Engineer: The target is a copper chaperone from Desulfurella, possibly a single domain of it: MRVYVSGMSCQHCKIAVEKAFLAIEGVESVNVNLEDAYADVILKSKVEDKKFSDALVDTAYEVVKIEK

The starting design is an antibody Fv: VH: QVQLVQSGAEVKKPGASVKVSCKASGYTSTESSVNWMRQAPGQGLEWMGYIFPFGGETKYADKFQGRVTFTLDTSISTAYMELSRLRSDDTAVYYCARFDLDYQVIGYWGQGTLVTVSS VL: DVVMTQSPLSLPVTLGQPASISCRSSQSLVHPNGDIALHWYLQKPGQSPQLLIYKASNRASGVPDRFSGSGSGTDFTLKISRVEAEDVGVYYCMQDLTPRPTFGQGTKLEIK

Structure prediction before any mutation:
Amino acid sequence: MRVYVSGMSCQHCKIAVEKAFLAIEGVESVNVNLEDAYADVILKSKVEDKKFSDALVDTAYEVVKIEK
Amino acid sequence: QVQLVQSGAEVKKPGASVKVSCKASGYTSTESSVNWMRQAPGQGLEWMGYIFPFGGETKYADKFQGRVTFTLDTSISTAYMELSRLRSDDTAVYYCARFDLDYQVIGYWGQGTLVTVSS
Amino acid sequence: DVVMTQSPLSLPVTLGQPASISCRSSQSLVHPNGDIALHWYLQKPGQSPQLLIYKASNRASGVPDRFSGSGSGTDFTLKISRVEAEDVGVYYCMQDLTPRPTFGQGTKLEIK
Repeated sequence: MRVYVSGMSCQHCKIAVEKAFLAIEGVESVNVNLEDAYADVILKSKVEDKKFSDALVDTAYEVVKIEK
Repeated sequence: QVQLVQSGAEVKKPGASVKVSCKASGYTSTESSVNWMRQAPGQGLEWMGYIFPFGGETKYADKFQGRVTFTLDTSISTAYMELSRLRSDDTAVYYCARFDLDYQVIGYWGQGTLVTVSS
Repeated sequence: DVVMTQSPLSLPVTLGQPASISCRSSQSLVHPNGDIALHWYLQKPGQSPQLLIYKASNRASGVPDRFSGSGSGTDFTLKISRVEAEDVGVYYCMQDLTPRPTFGQGTKLEIK
């Protein structure tokens, strides 16, 4: 699945968002593309889309859309 | 204890290529970027670009676009920088650097590799 | 690119006296998360750069408390309360607010 995220302007931003999404139960791997502003997410179990928005609460990052 | 150990000094002629290695030892993240900088004699630091591991994003400073290639062999914790079509103004010390994730900033630097380009 | 401007570029100091280095950025370095993306490095003679201060004001591990950083937005200062011989080298400010980090020109600190 591909999760589009706004606010990722820095190299550390990639690390921060990857860490936040990897902490979600059922997420196997995360690879952020800074240039195109998305995260490619591989799941090992079903995860509700809301979990990704919730993982970025209180951050400067925001989920814009999710493509499956 | 984190250490970044770079390959030895190189002397090159104009038009040649150079490949500098940077091996990490000790604990480090497998997902953090490797940044490359250079420093011409008596000059300041200049960023060349970064590479993220595992099919991650690679970016080159505009000045080096088309002449530089970064690669990363994660199985041996070694990053590489290859600079082609060398000119005399490419004479510099080349550094690799990695993030200290506790501070969230570049905090580990290699010892530097002197590349001398002369006719 | 974010332009980083240091002053002075050469800083001769009497041993035991204070020193102050200024860094100015062409845009605000305050990240939306509240972090300040301005860091200071010291390059001692013949050595690679080492992190001194991160996020404007935090000393890295092992950095003596005579070093302090301050500032926010576009204007930043590194201070050394009492210069010691081991403080000789070139000081760089660096921003990493953007994917392309940029450095100031460097300030060469020397004992006069």

How does it sit on the target?

Analyst: All the structures and binding effects here are computed, not measured. Numbering is sequential along each chain and follows no antibody scheme.

Target Q11 hydrogen-bonds to heavy-chain S33 and N35 and rests against heavy-chain Y50, F52 and F99. Target H12 meets heavy-chain F99 and Q104. Light-chain H31 lies against target C13, while light-chain L97 and P99 make backbone hydrogen bonds to target S9 and Q11, respectively.

Engineer: What happens with heavy-chain E57R and light-chain T98K?

Analyst: Predicted affinity decreases sharply. Heavy-chain E57 grazes target V32, N33 and L34, and light-chain T98 skims target S9 and C10. The variant cannot be placed reliably. Long, positive side chains may fit poorly here, but neither can be singled out.

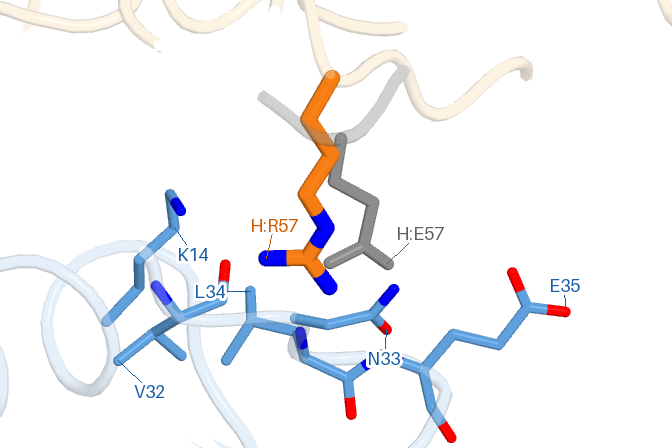
Heavy-chain E57R is overlaid on the earlier pose, with the old side chain gray, the new one orange, and target residues including K14, N33 and L34 blue. In every panel, a dashed line is a polar contact in that particular model; only those that persist from model to model count as bonds in the text.

Engineer: And heavy-chain F54L with light-chain T98W?

Analyst: That pair is expected to hurt. Heavy-chain F54 only brushes target N31, and light-chain T98 is similarly peripheral. With no dependable pose for the variant, these faint contacts leave the loss unexplained.

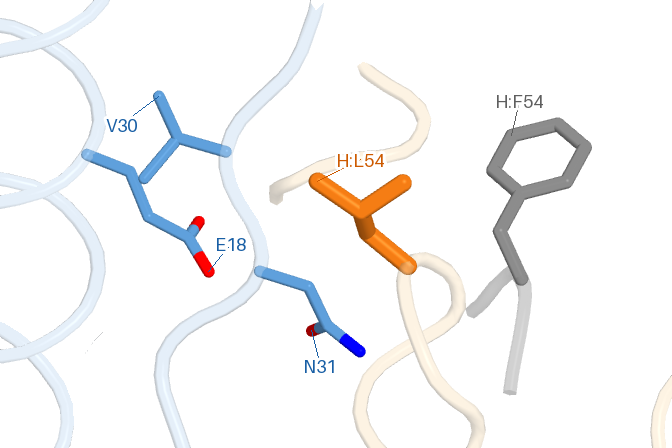
Heavy-chain F54L is overlaid on the earlier pose near target E18, V30 and N31.

Engineer: What about light-chain P32R?

Analyst: Predicted affinity increases. The proline in CDR-L1 hardly reaches target A60, whereas arginine hydrogen-bonds to target S6 and lies against G7. Its length and polar tip probably bridge a gap that proline cannot. The mutation is carried forward in the best design so far.

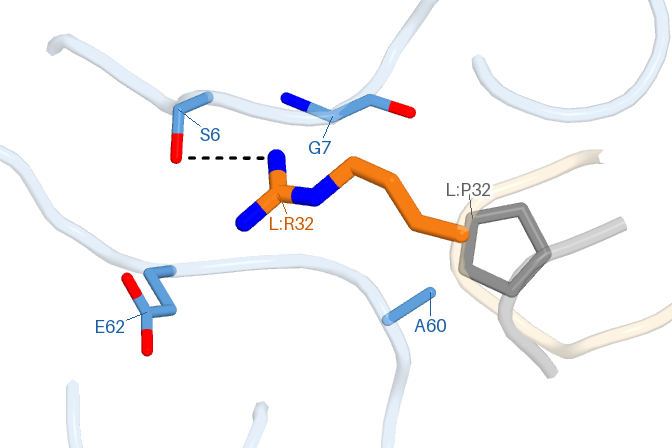
Light-chain P32R is shown with target S6, G7, A60 and E62.

Engineer: How does heavy-chain Y50R/F99E fare on that background?

Analyst: It is predicted to be severely damaging. Both original rings flank target Q11, and heavy-chain F99 also touches target H12. No reliable pose emerges. Replacing aromatic walls with charges plausibly dismantles the pocket around the glutamine.

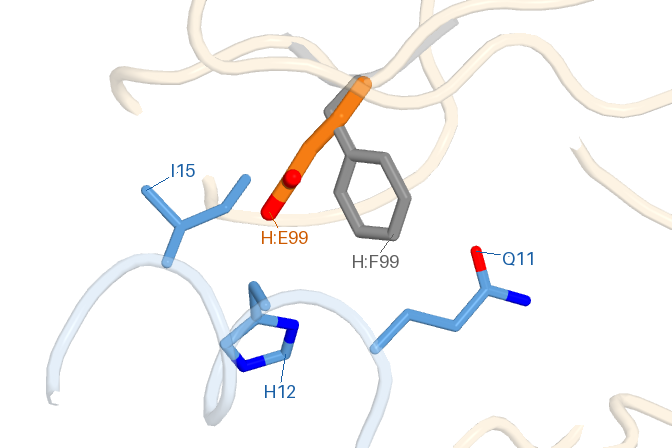
Heavy-chain F99E is overlaid on the earlier pose beside target Q11, H12 and I15.

Engineer: What does light-chain T98Q do alone?

Analyst: It is predicted to be deleterious. Glutamine skims target S9 and C10 just as threonine does, so the contacts offer no explanation. The short, branched threonine might better support the shape of CDR-L3.

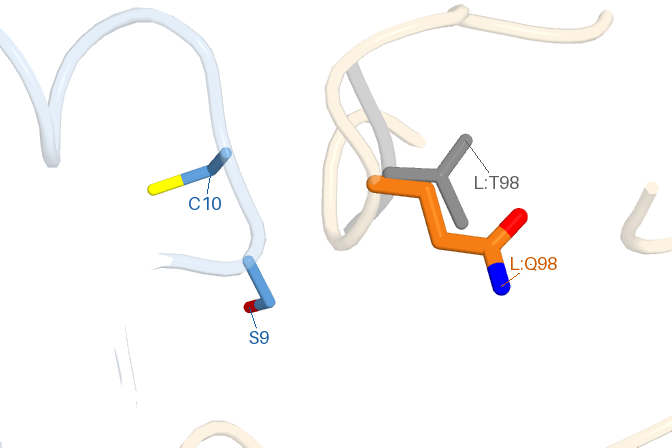
Light-chain T98Q appears next to target S9 and C10.

Engineer: And heavy-chain E57I?

Analyst: There is a large decrease in predicted affinity. In the best design so far, this CDR-H2 glutamate is more engaged than at the start: it forms a salt bridge with target K14, rests on N33 and hydrogen-bonds to the L34 backbone. The variant's pose is uncertain, but isoleucine can supply neither polar interaction. A need for the carboxylate would also fit the earlier trial with arginine here.

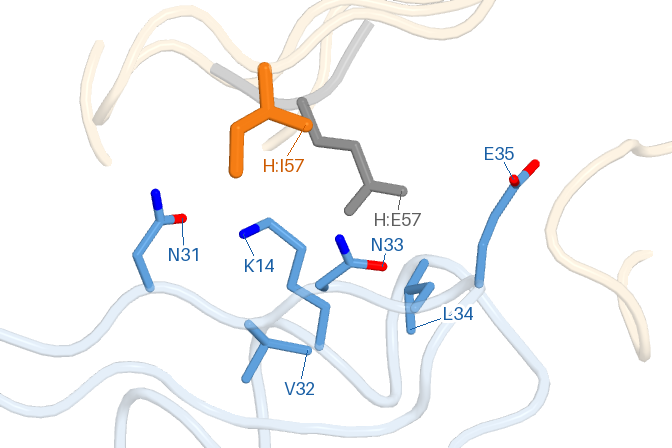
Heavy-chain E57I is shown among target residues including K14, N33 and L34.

Engineer: What comes of heavy-chain K59N with light-chain D96Y?

Analyst: The combination is expected to hurt badly. Heavy-chain K59 forms a salt bridge with target E35, while light-chain D96 sits at the fringe of target C10 and H12. The variant has no trustworthy pose. Losing the charge pair or crowding in a tyrosine could each be responsible.

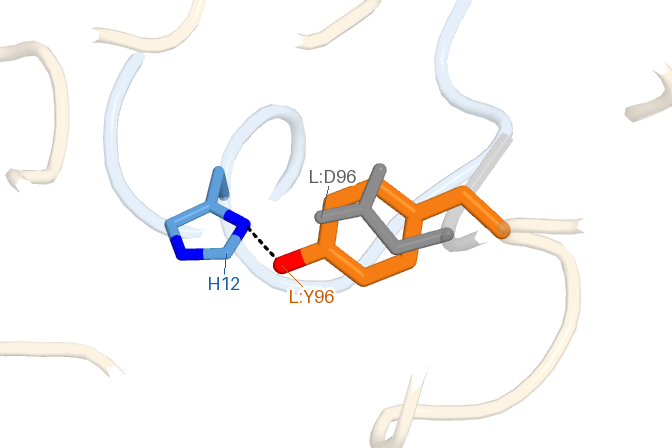
Light-chain D96Y is drawn with target H12.

Engineer: How about heavy-chain Y50Q with light-chain T98Q?

Analyst: Predicted affinity decreases steeply. The ring against target Q11 is removed, and the complex cannot be modelled with confidence. Light-chain T98Q alone carries a smaller penalty, which suggests that losing the tyrosine adds to the damage.

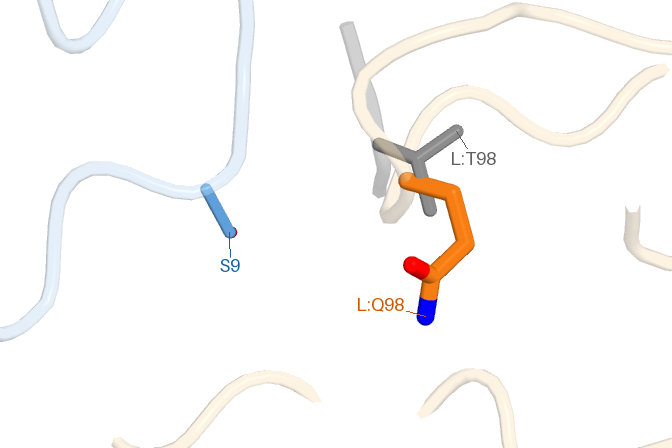
Light-chain T98Q is overlaid on the earlier pose by target S9.

Engineer: What is the effect of heavy-chain E31I/S32A?

Analyst: It is predicted to be harmful. Both original CDR-H1 residues graze target I15. Alanine still does, and isoleucine settles against target I15 and K19. Heavy-chain F99 and L101 also gain contact with target I15, but F99 comes away from target Q11. The added hydrophobic contact may not make up for a looser glutamine pocket.

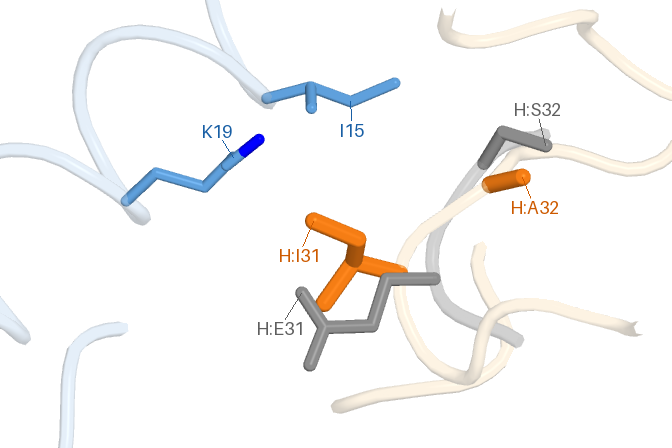
Heavy-chain E31I/S32A is shown with target I15 and K19.

Engineer: And light-chain H31G/R32S?

Analyst: This is predicted to be strongly deleterious. The histidine lies against target C13, and the arginine reaches target S6 and G7. No firm pose is available, but glycine and serine are probably too short to preserve those contacts, and glycine may also loosen the loop.

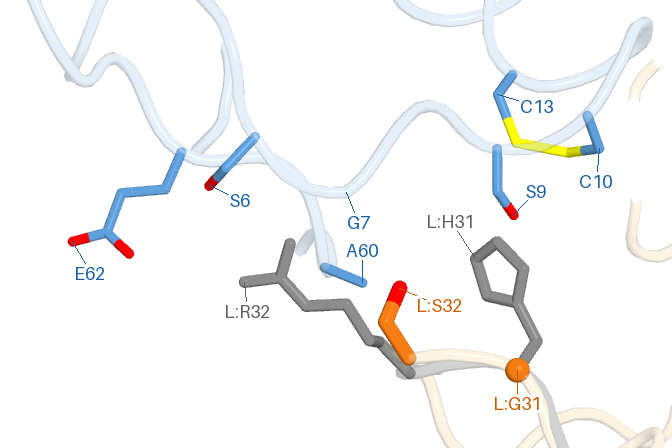
Light-chain H31G/R32S appears with target residues including S6, G7 and C13.

Engineer: What about heavy-chain Y50H by itself?

Analyst: Predicted affinity decreases greatly. Tyrosine lines the site for target Q11, and with histidine the binder has no convincing placement. A ring alone is apparently insufficient: the smaller, more polar imidazole may cover the glutamine poorly.

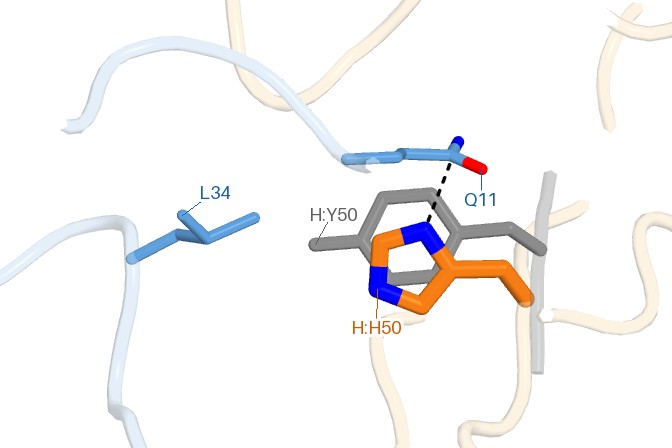
Heavy-chain Y50H is drawn beside target Q11 and L34.

Engineer: And heavy-chain Y50W with light-chain L97F?

Analyst: The pair is predicted to be neutral. Tryptophan keeps the contact with target Q11, phenylalanine keeps the backbone hydrogen bond to target S9, and light-chain N33 gains contact with target A60. A large aromatic seems able to stand in for the tyrosine, at least in this pairing. The best design so far stays unchanged.

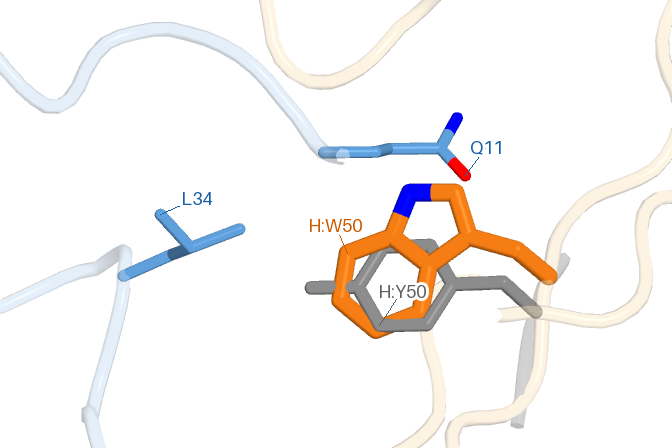
Heavy-chain Y50W is drawn beside target Q11 and L34.

Engineer: How does heavy-chain E31D do?

Analyst: It is predicted to be tolerated, with no real gain, and is not kept. Either acid only brushes target I15, so shortening the side chain probably disturbs little.

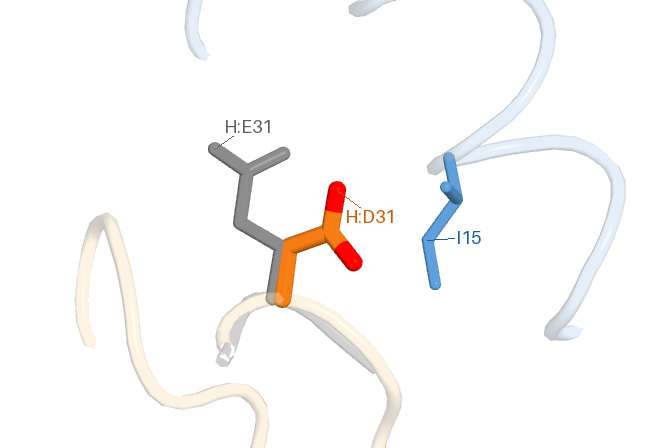
Heavy-chain E31D is shown near target I15.

Engineer: What about heavy-chain E31M/N35Y?

Analyst: That is predicted to be very harmful. Heavy-chain E31 is peripheral, but N35 hydrogen-bonds to target Q11. A bulky tyrosine there could break the bond and obstruct the pocket, although the pose is unresolved and the trial does not separate the mutations.

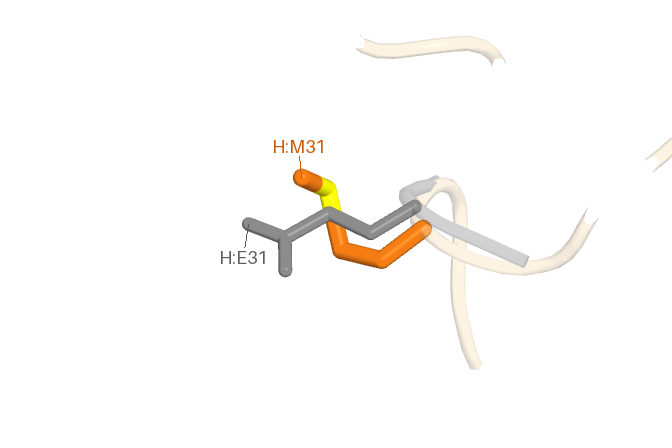
Heavy-chain E31M is overlaid on the earlier pose, with no target residue close enough to draw.

Engineer: What happens with heavy-chain Q104E and light-chain P99T?

Analyst: Together they are predicted to be beneficial. In the best design so far, heavy-chain Q104 only grazes target H12, whereas glutamate lies against it and forms a hydrogen bond, a natural role for a carboxylate beside histidine.

Light-chain T99 keeps the backbone bond to target Q11, touches C10, and replaces proline's packing against S9 with a hydrogen bond between backbones. Unlike proline, threonine has a backbone NH to donate. Light-chain L97 loses its own bond to target S9. Either mutation could account for the gain, and both are carried forward.

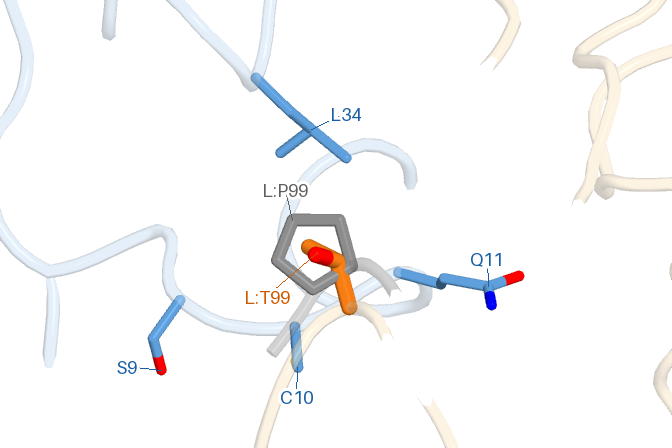
Light-chain P99T is shown with target S9, C10, Q11 and L34.

Engineer: And heavy-chain G55D with light-chain L97F?

Analyst: Predicted affinity increases greatly, and both are kept. Glycine scarcely meets target N31, while aspartate rests against it and forms a salt bridge with target K14, despite the like charge of target E18 nearby. Where leucine only skims target S9 and C10, phenylalanine restores the backbone bond to S9.

Elsewhere, heavy-chain E57 regains its salt bridge with target K14, light-chain R32 regains its bond to target S6, and light-chain H31 meets target C10. Light-chain L97F was earlier part of a neutral pair, which hints at a role for the aspartate, but the background differs and neither mutation is isolated.

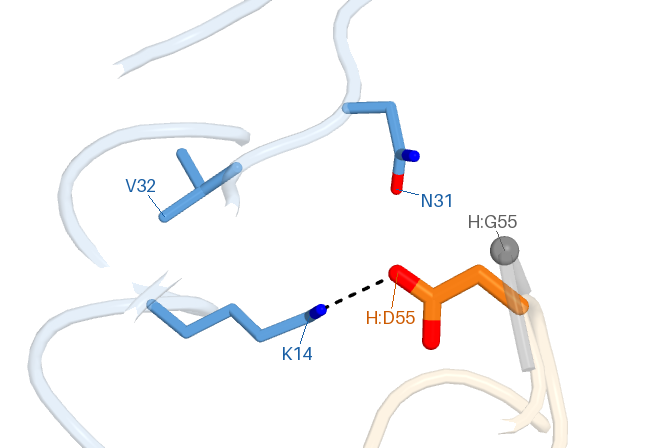
Heavy-chain G55D is shown with target K14, N31 and V32.

Engineer: Which design is best overall?

Analyst: It combines heavy-chain G55D/Q104E with light-chain P32R/L97F/P99T. Its interface is modelled with confidence, and its predicted affinity is far above that of the starting design: VH: QVQLVQSGAEVKKPGASVKVSCKASGYTSTESSVNWMRQAPGQGLEWMGYIFPFDGETKYADKFQGRVTFTLDTSISTAYMELSRLRSDDTAVYYCARFDLDYEVIGYWGQGTLVTVSS VL: DVVMTQSPLSLPVTLGQPASISCRSSQSLVHRNGDIALHWYLQKPGQSPQLLIYKASNRASGVPDRFSGSGSGTDFTLKISRVEAEDVGVYYCMQDFTTRPTFGQGTKLEIK

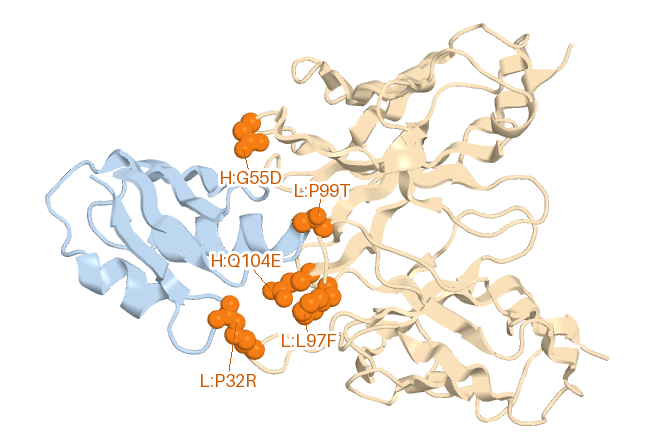
The final complex has the target in pale blue and the binder in pale orange, with side chains that differ from the start as orange spheres.

Engineer: So what does this target want from a binder?

Analyst: The predictions favor enclosing target Q11 with small hydrogen-bonding side chains at heavy-chain 33 and 35 and large aromatics at 50, 52 and 99. Beside that pocket, heavy-chain F99 and E104 lie against target H12, though the glutamate's hydrogen bond is absent from the final model. Acids at heavy-chain 55 and 57 pair with target K14.

On the light-chain side, they favor H31 against target C10 and A60, and a long, positive residue at 32, where arginine ends up bonding to target S6 and pairing with E62. Light-chain F97 and T99 hold the target loop around S9 through backbone hydrogen bonds, with threonine retained between them.

They argue against smaller polar or charged residues at heavy-chain 50, losing the acid at heavy-chain 57, and larger side chains at light-chain 98. Less directly, paired mutations warn against bulk at heavy-chain 35, shortening light-chain 31 and 32, and gaining hydrophobic contact with target I15 at the expense of the pocket around Q11.